Mutations in an antibody Fv designed against LYR motif-containing protein 9

The target was LYR motif-containing protein 9 from Bdelloidea, possibly a single domain of it. The site was largely helical, combining a stretch rich in tyrosines with one bearing a tryptophan and several lysines.

Target sequence: MKAIPQTPIQLYKYLLREIPKLPVESQPYYRNYVKGNFRAHVDEVDSQRINELVRKLYQDFQWIIKKYEGKMGK

Starting Fv: VH: EVKLVESGGGLVQPGGSLRLSCATSGFTFINLLMAWVRQPPGKALEWLAFIIKNNGKVTTDYSASVKGRFTISRDNSQSILYLQMNTLRAEDSATYYCAREDPLPLALDYWGQGTLVTVSA VL: QVLMTQTPLSLPVSLGDQASISCRSSQSLLDDLGYLFLEWYLQKPGQSPKLLIYKGSDRVSGVPDRFSGSGSGTDFTLKISRVEAEDLGVYYCFQDRELPYTFGGGTKLEIK

All structures and effects on binding were computed rather than measured. Binder residues are marked HC (heavy chain) or LC (light chain), and unmarked residues belong to the target. Numbering is sequential along each chain. Each round mutated the current lead, initially the starting Fv, and was compared with it.

In round 1, the HC p.Asn31Leu/p.Asn55Asp variant was predicted to be less able to bind. HC Asn31 had hydrogen-bonded to the Glu25 backbone and to Ser26, whereas leucine made no stable contact. HC Asp55 kept the contacts with Val24 and Glu25 but put an acid beside a glutamate, so either mutation could have been responsible.

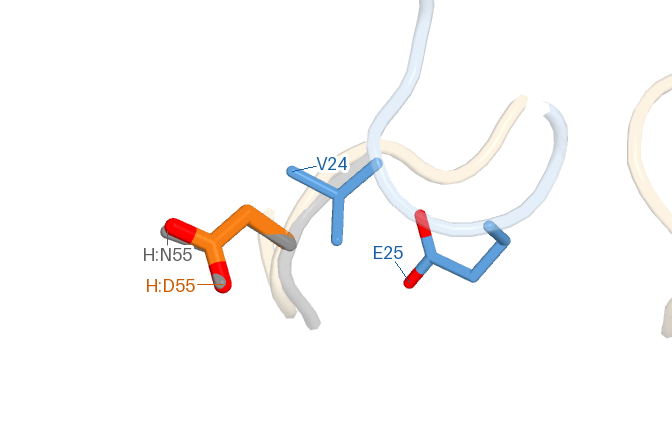
HC p.Asn55Asp beside Val24 and Glu25, with the old side chain gray, the new one orange and target residues blue. The close-ups each come from a single predicted structure, whose polar contacts are dashed; the text goes by what most predictions agree on, which may be fewer bonds.

Round 2 tested HC p.Asn31His with LC p.Lys55Pro/p.Asp58Asn, and modelled binding was much looser. No reliable pose emerged. The LC mutations removed the charges that had paired with Asp60 and Lys56, but their share of the loss was unknown.

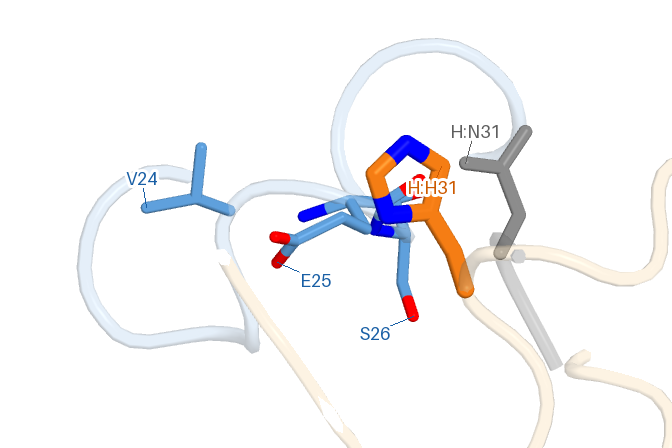
HC p.Asn31His, overlaid on the earlier pose, near Val24, Glu25 and Ser26.

In round 3, HC p.Ile30Pro/p.Leu106Met with LC p.Leu36Gln was expected to bind far more weakly than the current lead. The original residues had touched Glu25, the Ile64/Lys67/Tyr68 patch and Trp63, respectively. The variant could not be placed with confidence, leaving the cause unresolved.

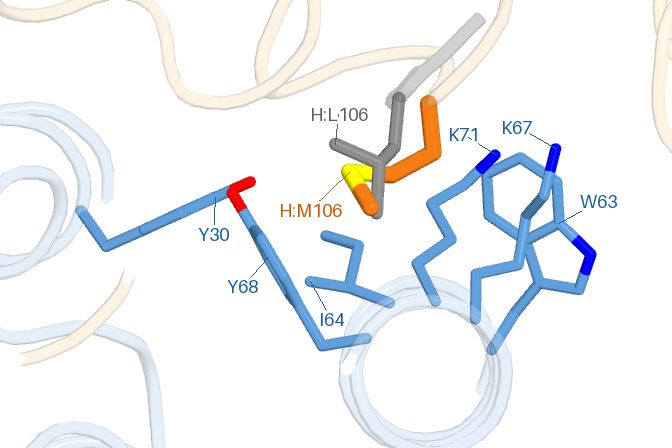
HC p.Leu106Met near Trp63, Ile64, Lys67 and Tyr68.

With HC p.Leu33Ile/p.Asn54His and LC p.Tyr54Met in round 4, predicted recognition was much poorer. Both HC positions kept their contacts, but the LC methionine lost the tyrosine's hydrogen bond to Lys56 and its packing on Trp63. That loss may have contributed, as may the fit of a bulkier histidine beside Pro23.

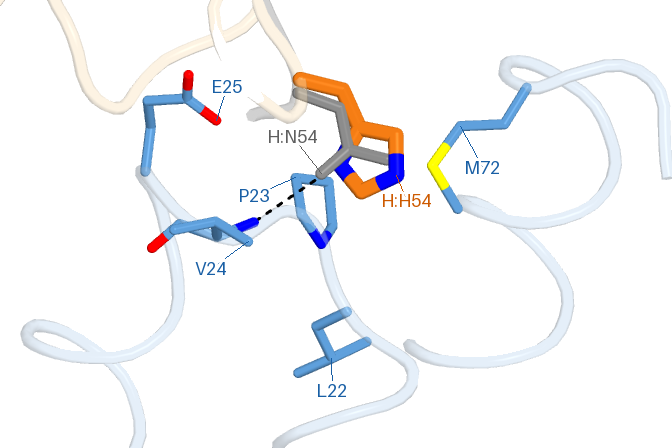
HC p.Asn54His near Pro23, Val24 and Met72.

Carrying HC p.Ile30Phe and LC p.Tyr35Phe/p.Asp58Gly, the round 5 binder was about unchanged in predicted binding and was not adopted. HC Phe30 still touched Glu25, and LC Phe35 stayed against Gln62 and Trp63 while trading Gln59 for Lys66. The tyrosine hydroxyl and the lost salt bridge from LC Asp58 to Lys56 both appeared dispensable.

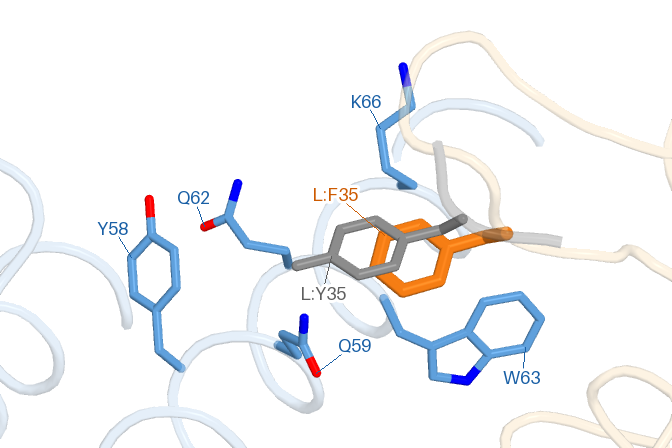
LC p.Tyr35Phe near Gln59, Gln62, Trp63 and Lys66.

For round 6, HC p.Pro103Ile with LC p.Asp32Gln, computed binding deteriorated. Isoleucine preserved the proline's contacts with Tyr29 and Tyr30, but neutral glutamine gave up the salt bridge to Lys66, the likelier cost.

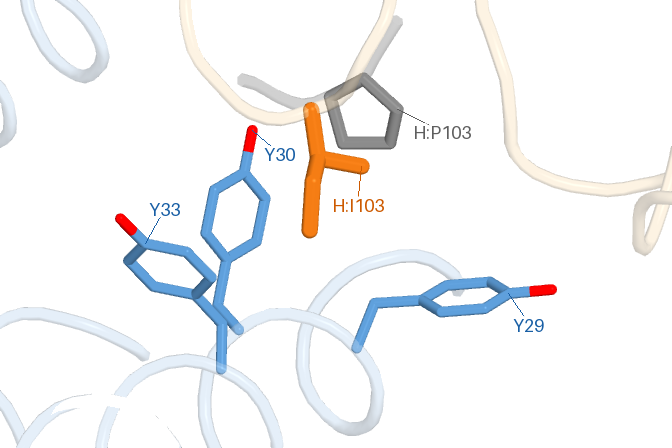
HC p.Pro103Ile near Tyr29, Tyr30 and Tyr33.

In round 7, HC p.Pro103Ala with LC p.Tyr35Asp was predicted to leave the Fv less able to bind. Alanine still reached Tyr29 and Tyr30, though with less surface to offer. LC Asp35 lost Gln59 and Gln62 and touched only Trp63, an aromatic partner probably ill suited to a small charged group.

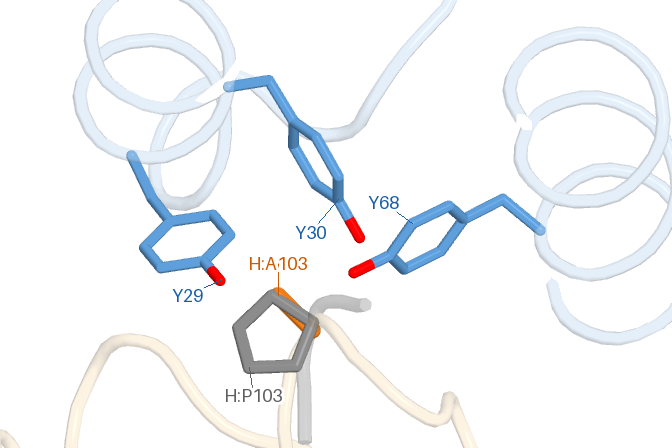
HC p.Pro103Ala near Tyr29, Tyr30 and Tyr68.

Round 8 introduced HC p.Asn54Ser/p.Leu106Thr, and the modelled Fv bound far more loosely, with no dependable pose. Shorter polar side chains plausibly underfilled the spaces by Pro23 and Met72 and by Ile64 and Tyr68.

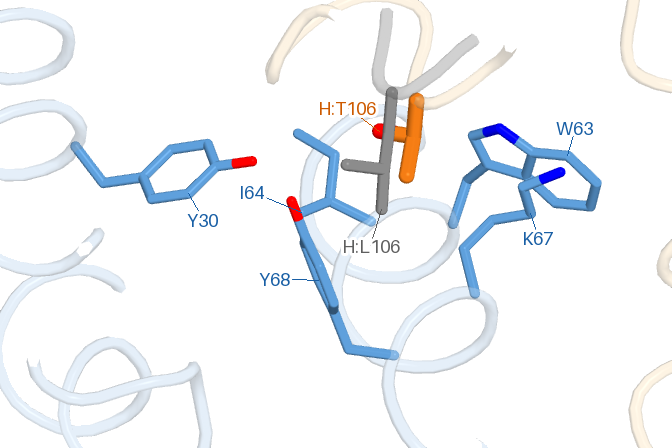
HC p.Leu106Thr near Trp63, Ile64, Lys67 and Tyr68.

In round 9, HC p.Asn31Ala with LC p.Tyr35Phe was expected to bind on par with the current lead, which was retained. HC Ala31 lost the side-chain hydrogen bond to Glu25 but kept the backbone bond to Ser26 and touched Tyr29. LC Phe35 packed as in round 5. Set beside the leucine and histidine variants, this suggested that small size mattered more than the amide at HC position 31.

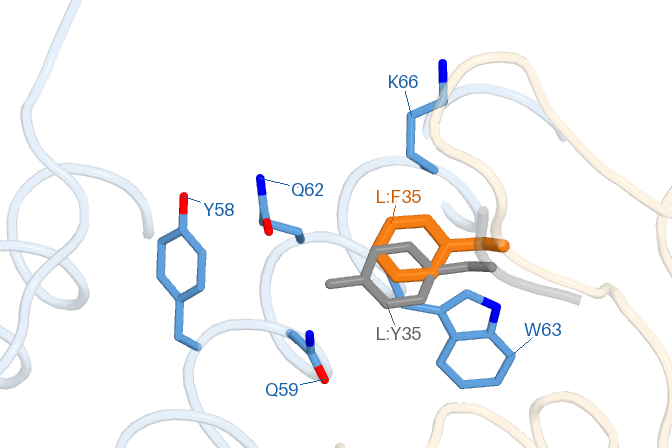
LC p.Tyr35Phe beside Gln62, Trp63 and Lys66.

With HC p.Asn54Lys and LC p.Arg97Tyr in round 10, predicted recognition was far poorer and the pose uncertain. Removing the LC arginine should have eased repulsion from Lys74. However, a long cation replaced the asparagine that had bonded to the Val24 backbone, and may have fitted badly near Lys71.

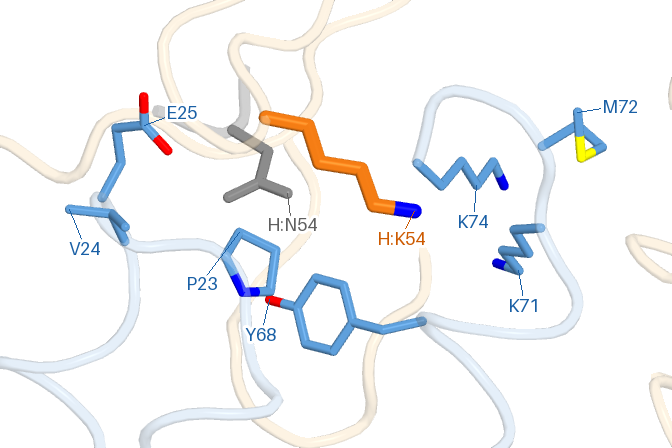
HC p.Asn54Lys near Pro23, Val24, Lys71 and Met72.

Carrying LC p.Asp32Tyr/p.Tyr101Arg, the round 11 binder was greatly impaired in computed binding. The salt bridge to Lys66 disappeared, and a tyrosine that had hydrogen-bonded to Lys71 became a positive charge close to Lys67 and Lys71. Both changes probably worked against this basic surface.

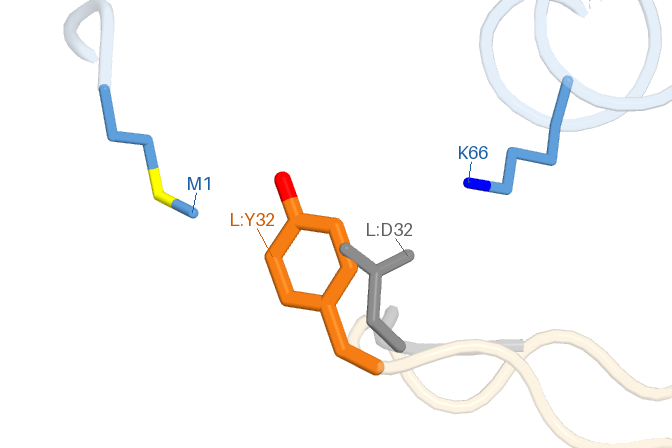
LC p.Asp32Tyr near Lys66 and Met1.

For round 12, HC p.Leu106His/p.Ala107Gly, predicted binding deteriorated sharply and no pose was trustworthy. A polar ring may have suited the Ile64/Tyr68 patch poorly. The alanine had only grazed Lys67, but glycine could have loosened CDR-H3.

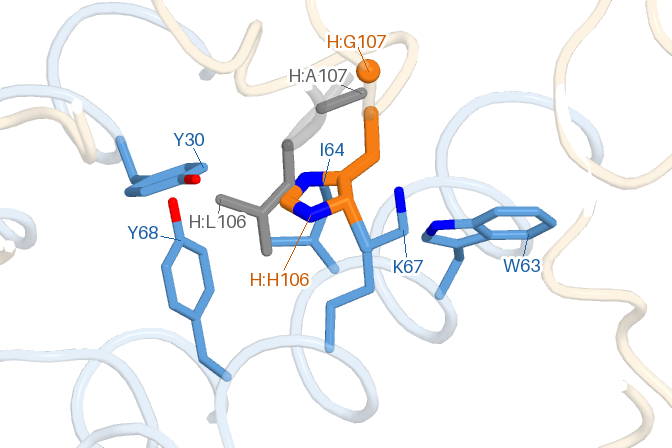
HC p.Leu106His/p.Ala107Gly near Trp63, Ile64, Lys67 and Tyr68.

In round 13, the variant with HC p.Leu104Phe and LC p.Phe37Asp was predicted to be less able to bind. HC Phe104 touched Trp63 instead of Tyr33 and Ile64. LC Asp37 formed a salt bridge with Lys67 but surrendered the ring's packing on Trp63, Lys66 and Lys67. The new charge pair apparently did not offset the altered packing.

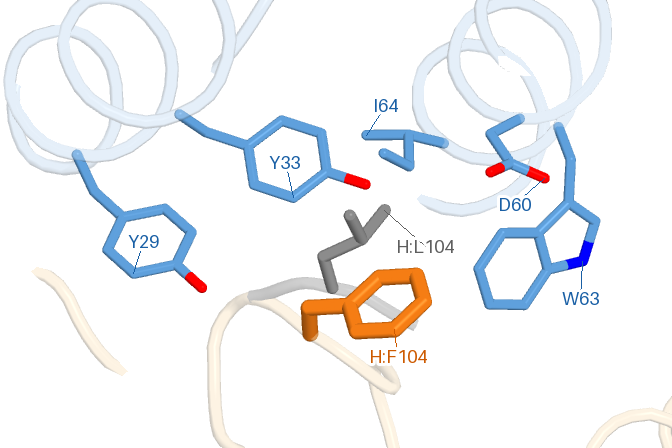
HC p.Leu104Phe near Tyr33, Trp63 and Ile64.

Round 14 paired HC p.Pro105Ser with LC p.Phe37Tyr, and modelled binding was tighter, making this the current lead. HC Ser105, like the proline, only brushed the target, and LC Tyr37 kept just the Lys67 contact. The contacts did not explain the gain, although serine may have let CDR-H3 settle differently.

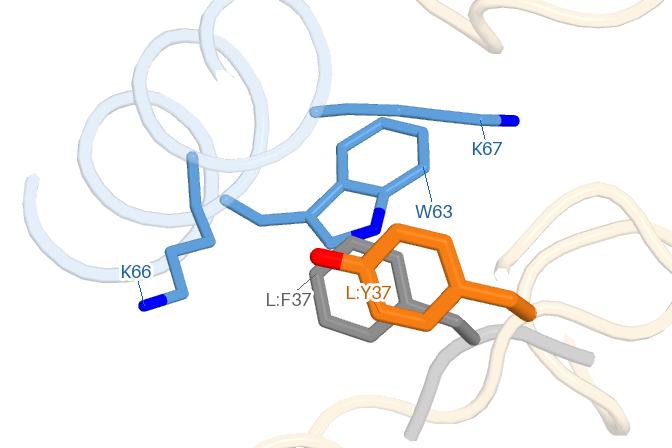
LC p.Phe37Tyr near Trp63, Lys66 and Lys67.

In round 15, HC p.Glu101Asp with LC p.Asp32Met was expected to bind more weakly than the current lead. The shorter HC acid still paired with Lys71, but methionine lost Lys66, and HC Asn31 lost its hydrogen bonds. As in rounds 6 and 11, the decline accompanied removal of LC Asp32, suggesting that its salt bridge mattered.

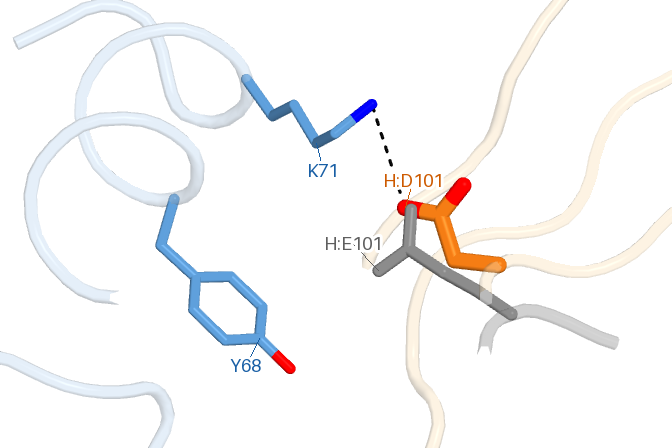
HC p.Glu101Asp near Tyr68 and Lys71.

With HC p.Pro103Leu and LC p.Tyr35Phe in round 16, predicted recognition was better, and the variant became the current lead. HC Leu103 kept the contacts with Tyr29 and Tyr30, while LC Phe35 exchanged a hydrogen bond to the Gln59 backbone for packing on Lys66. The HC Ser105 backbone gained a hydrogen bond to Trp63. Since LC Phe35 had appeared in neutral variants, leucine was the likelier contributor, perhaps fitting the tyrosines better than isoleucine or alanine, though none was tested alone.

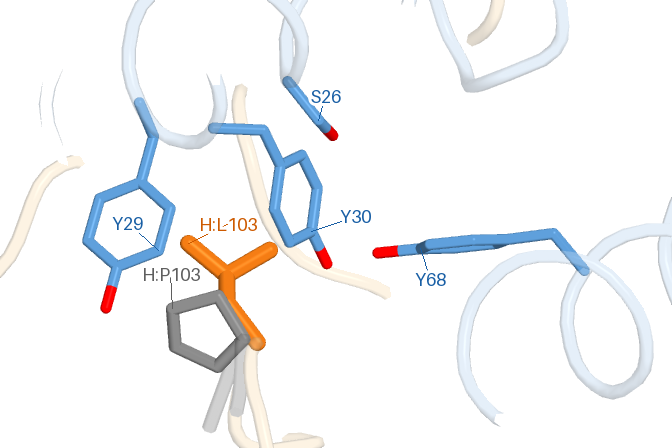
HC p.Pro103Leu near Ser26, Tyr29, Tyr30 and Tyr68.

Carrying HC p.Asn31Ala/p.Ile52Leu/p.Leu106Met, the round 17 binder was improved in computed binding and became the current lead. HC Ala31 kept the backbone bond to Ser26. HC Leu52 extended the packing on Tyr68 to Pro23 and Met72, and HC Met106 added Trp63 to the leucine's contacts. Broader nonpolar packing plausibly explained the gain. The loss in round 3, which also included HC Met106, may therefore have come from the accompanying mutations or the different background.

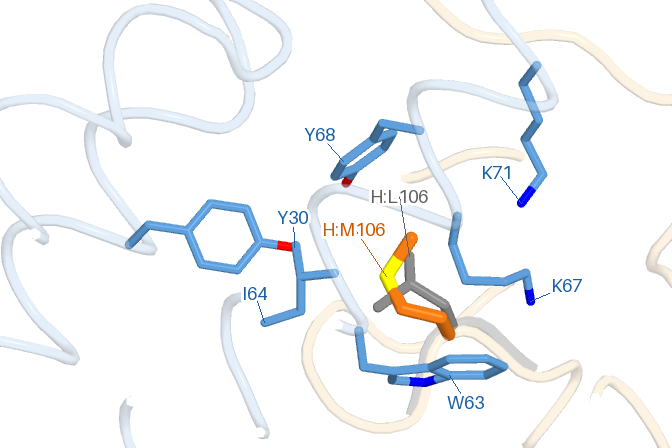
HC p.Leu106Met among Tyr30, Trp63, Ile64, Lys67 and Tyr68.

This last lead was the best design overall, combining HC p.Asn31Ala/p.Ile52Leu/p.Pro103Leu/p.Pro105Ser/p.Leu106Met with LC p.Tyr35Phe/p.Phe37Tyr. It was predicted to bind far better than the starting Fv, with a confidently modelled interface.

Final Fv: VH: EVKLVESGGGLVQPGGSLRLSCATSGFTFIALLMAWVRQPPGKALEWLAFILKNNGKVTTDYSASVKGRFTISRDNSQSILYLQMNTLRAEDSATYYCAREDLLSMALDYWGQGTLVTVSA VL: QVLMTQTPLSLPVSLGDQASISCRSSQSLLDDLGFLYLEWYLQKPGQSPKLLIYKGSDRVSGVPDRFSGSGSGTDFTLKISRVEAEDLGVYYCFQDRELPYTFGGGTKLEIK

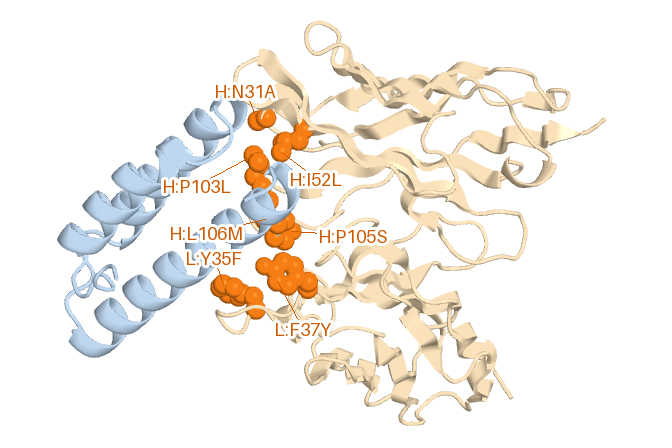
The final complex, with the target pale blue, the binder pale orange and side chains differing from the start as orange spheres.

Overall, the predictions favored nonpolar packing flanked by acids facing the target's lysines, although no mutation was tested alone. The favored core comprised leucines at HC 103 and 104 against Tyr29, Tyr30 and Tyr33, a flexible hydrophobic residue at HC 106 across Trp63, Ile64, Lys67 and Tyr68, and leucine at HC 52 by Pro23, Tyr68 and Met72. Aromatic rings suited LC 35 and 37 beside Trp63. LC Asp32, LC Asp96 and HC Glu101 paired with Lys66, Lys67 and Lys71, respectively. The best design also had a small residue at HC 31, serine at HC 105 and asparagine at HC 54, bonded to the Val24 backbone.

The predictions disfavored variants that replaced HC Asn54 or LC Asp32, enlarged HC 31, put polar residues at HC 106, exchanged the LC rings for aspartate, or brought positive charge toward Lys67 and Lys71.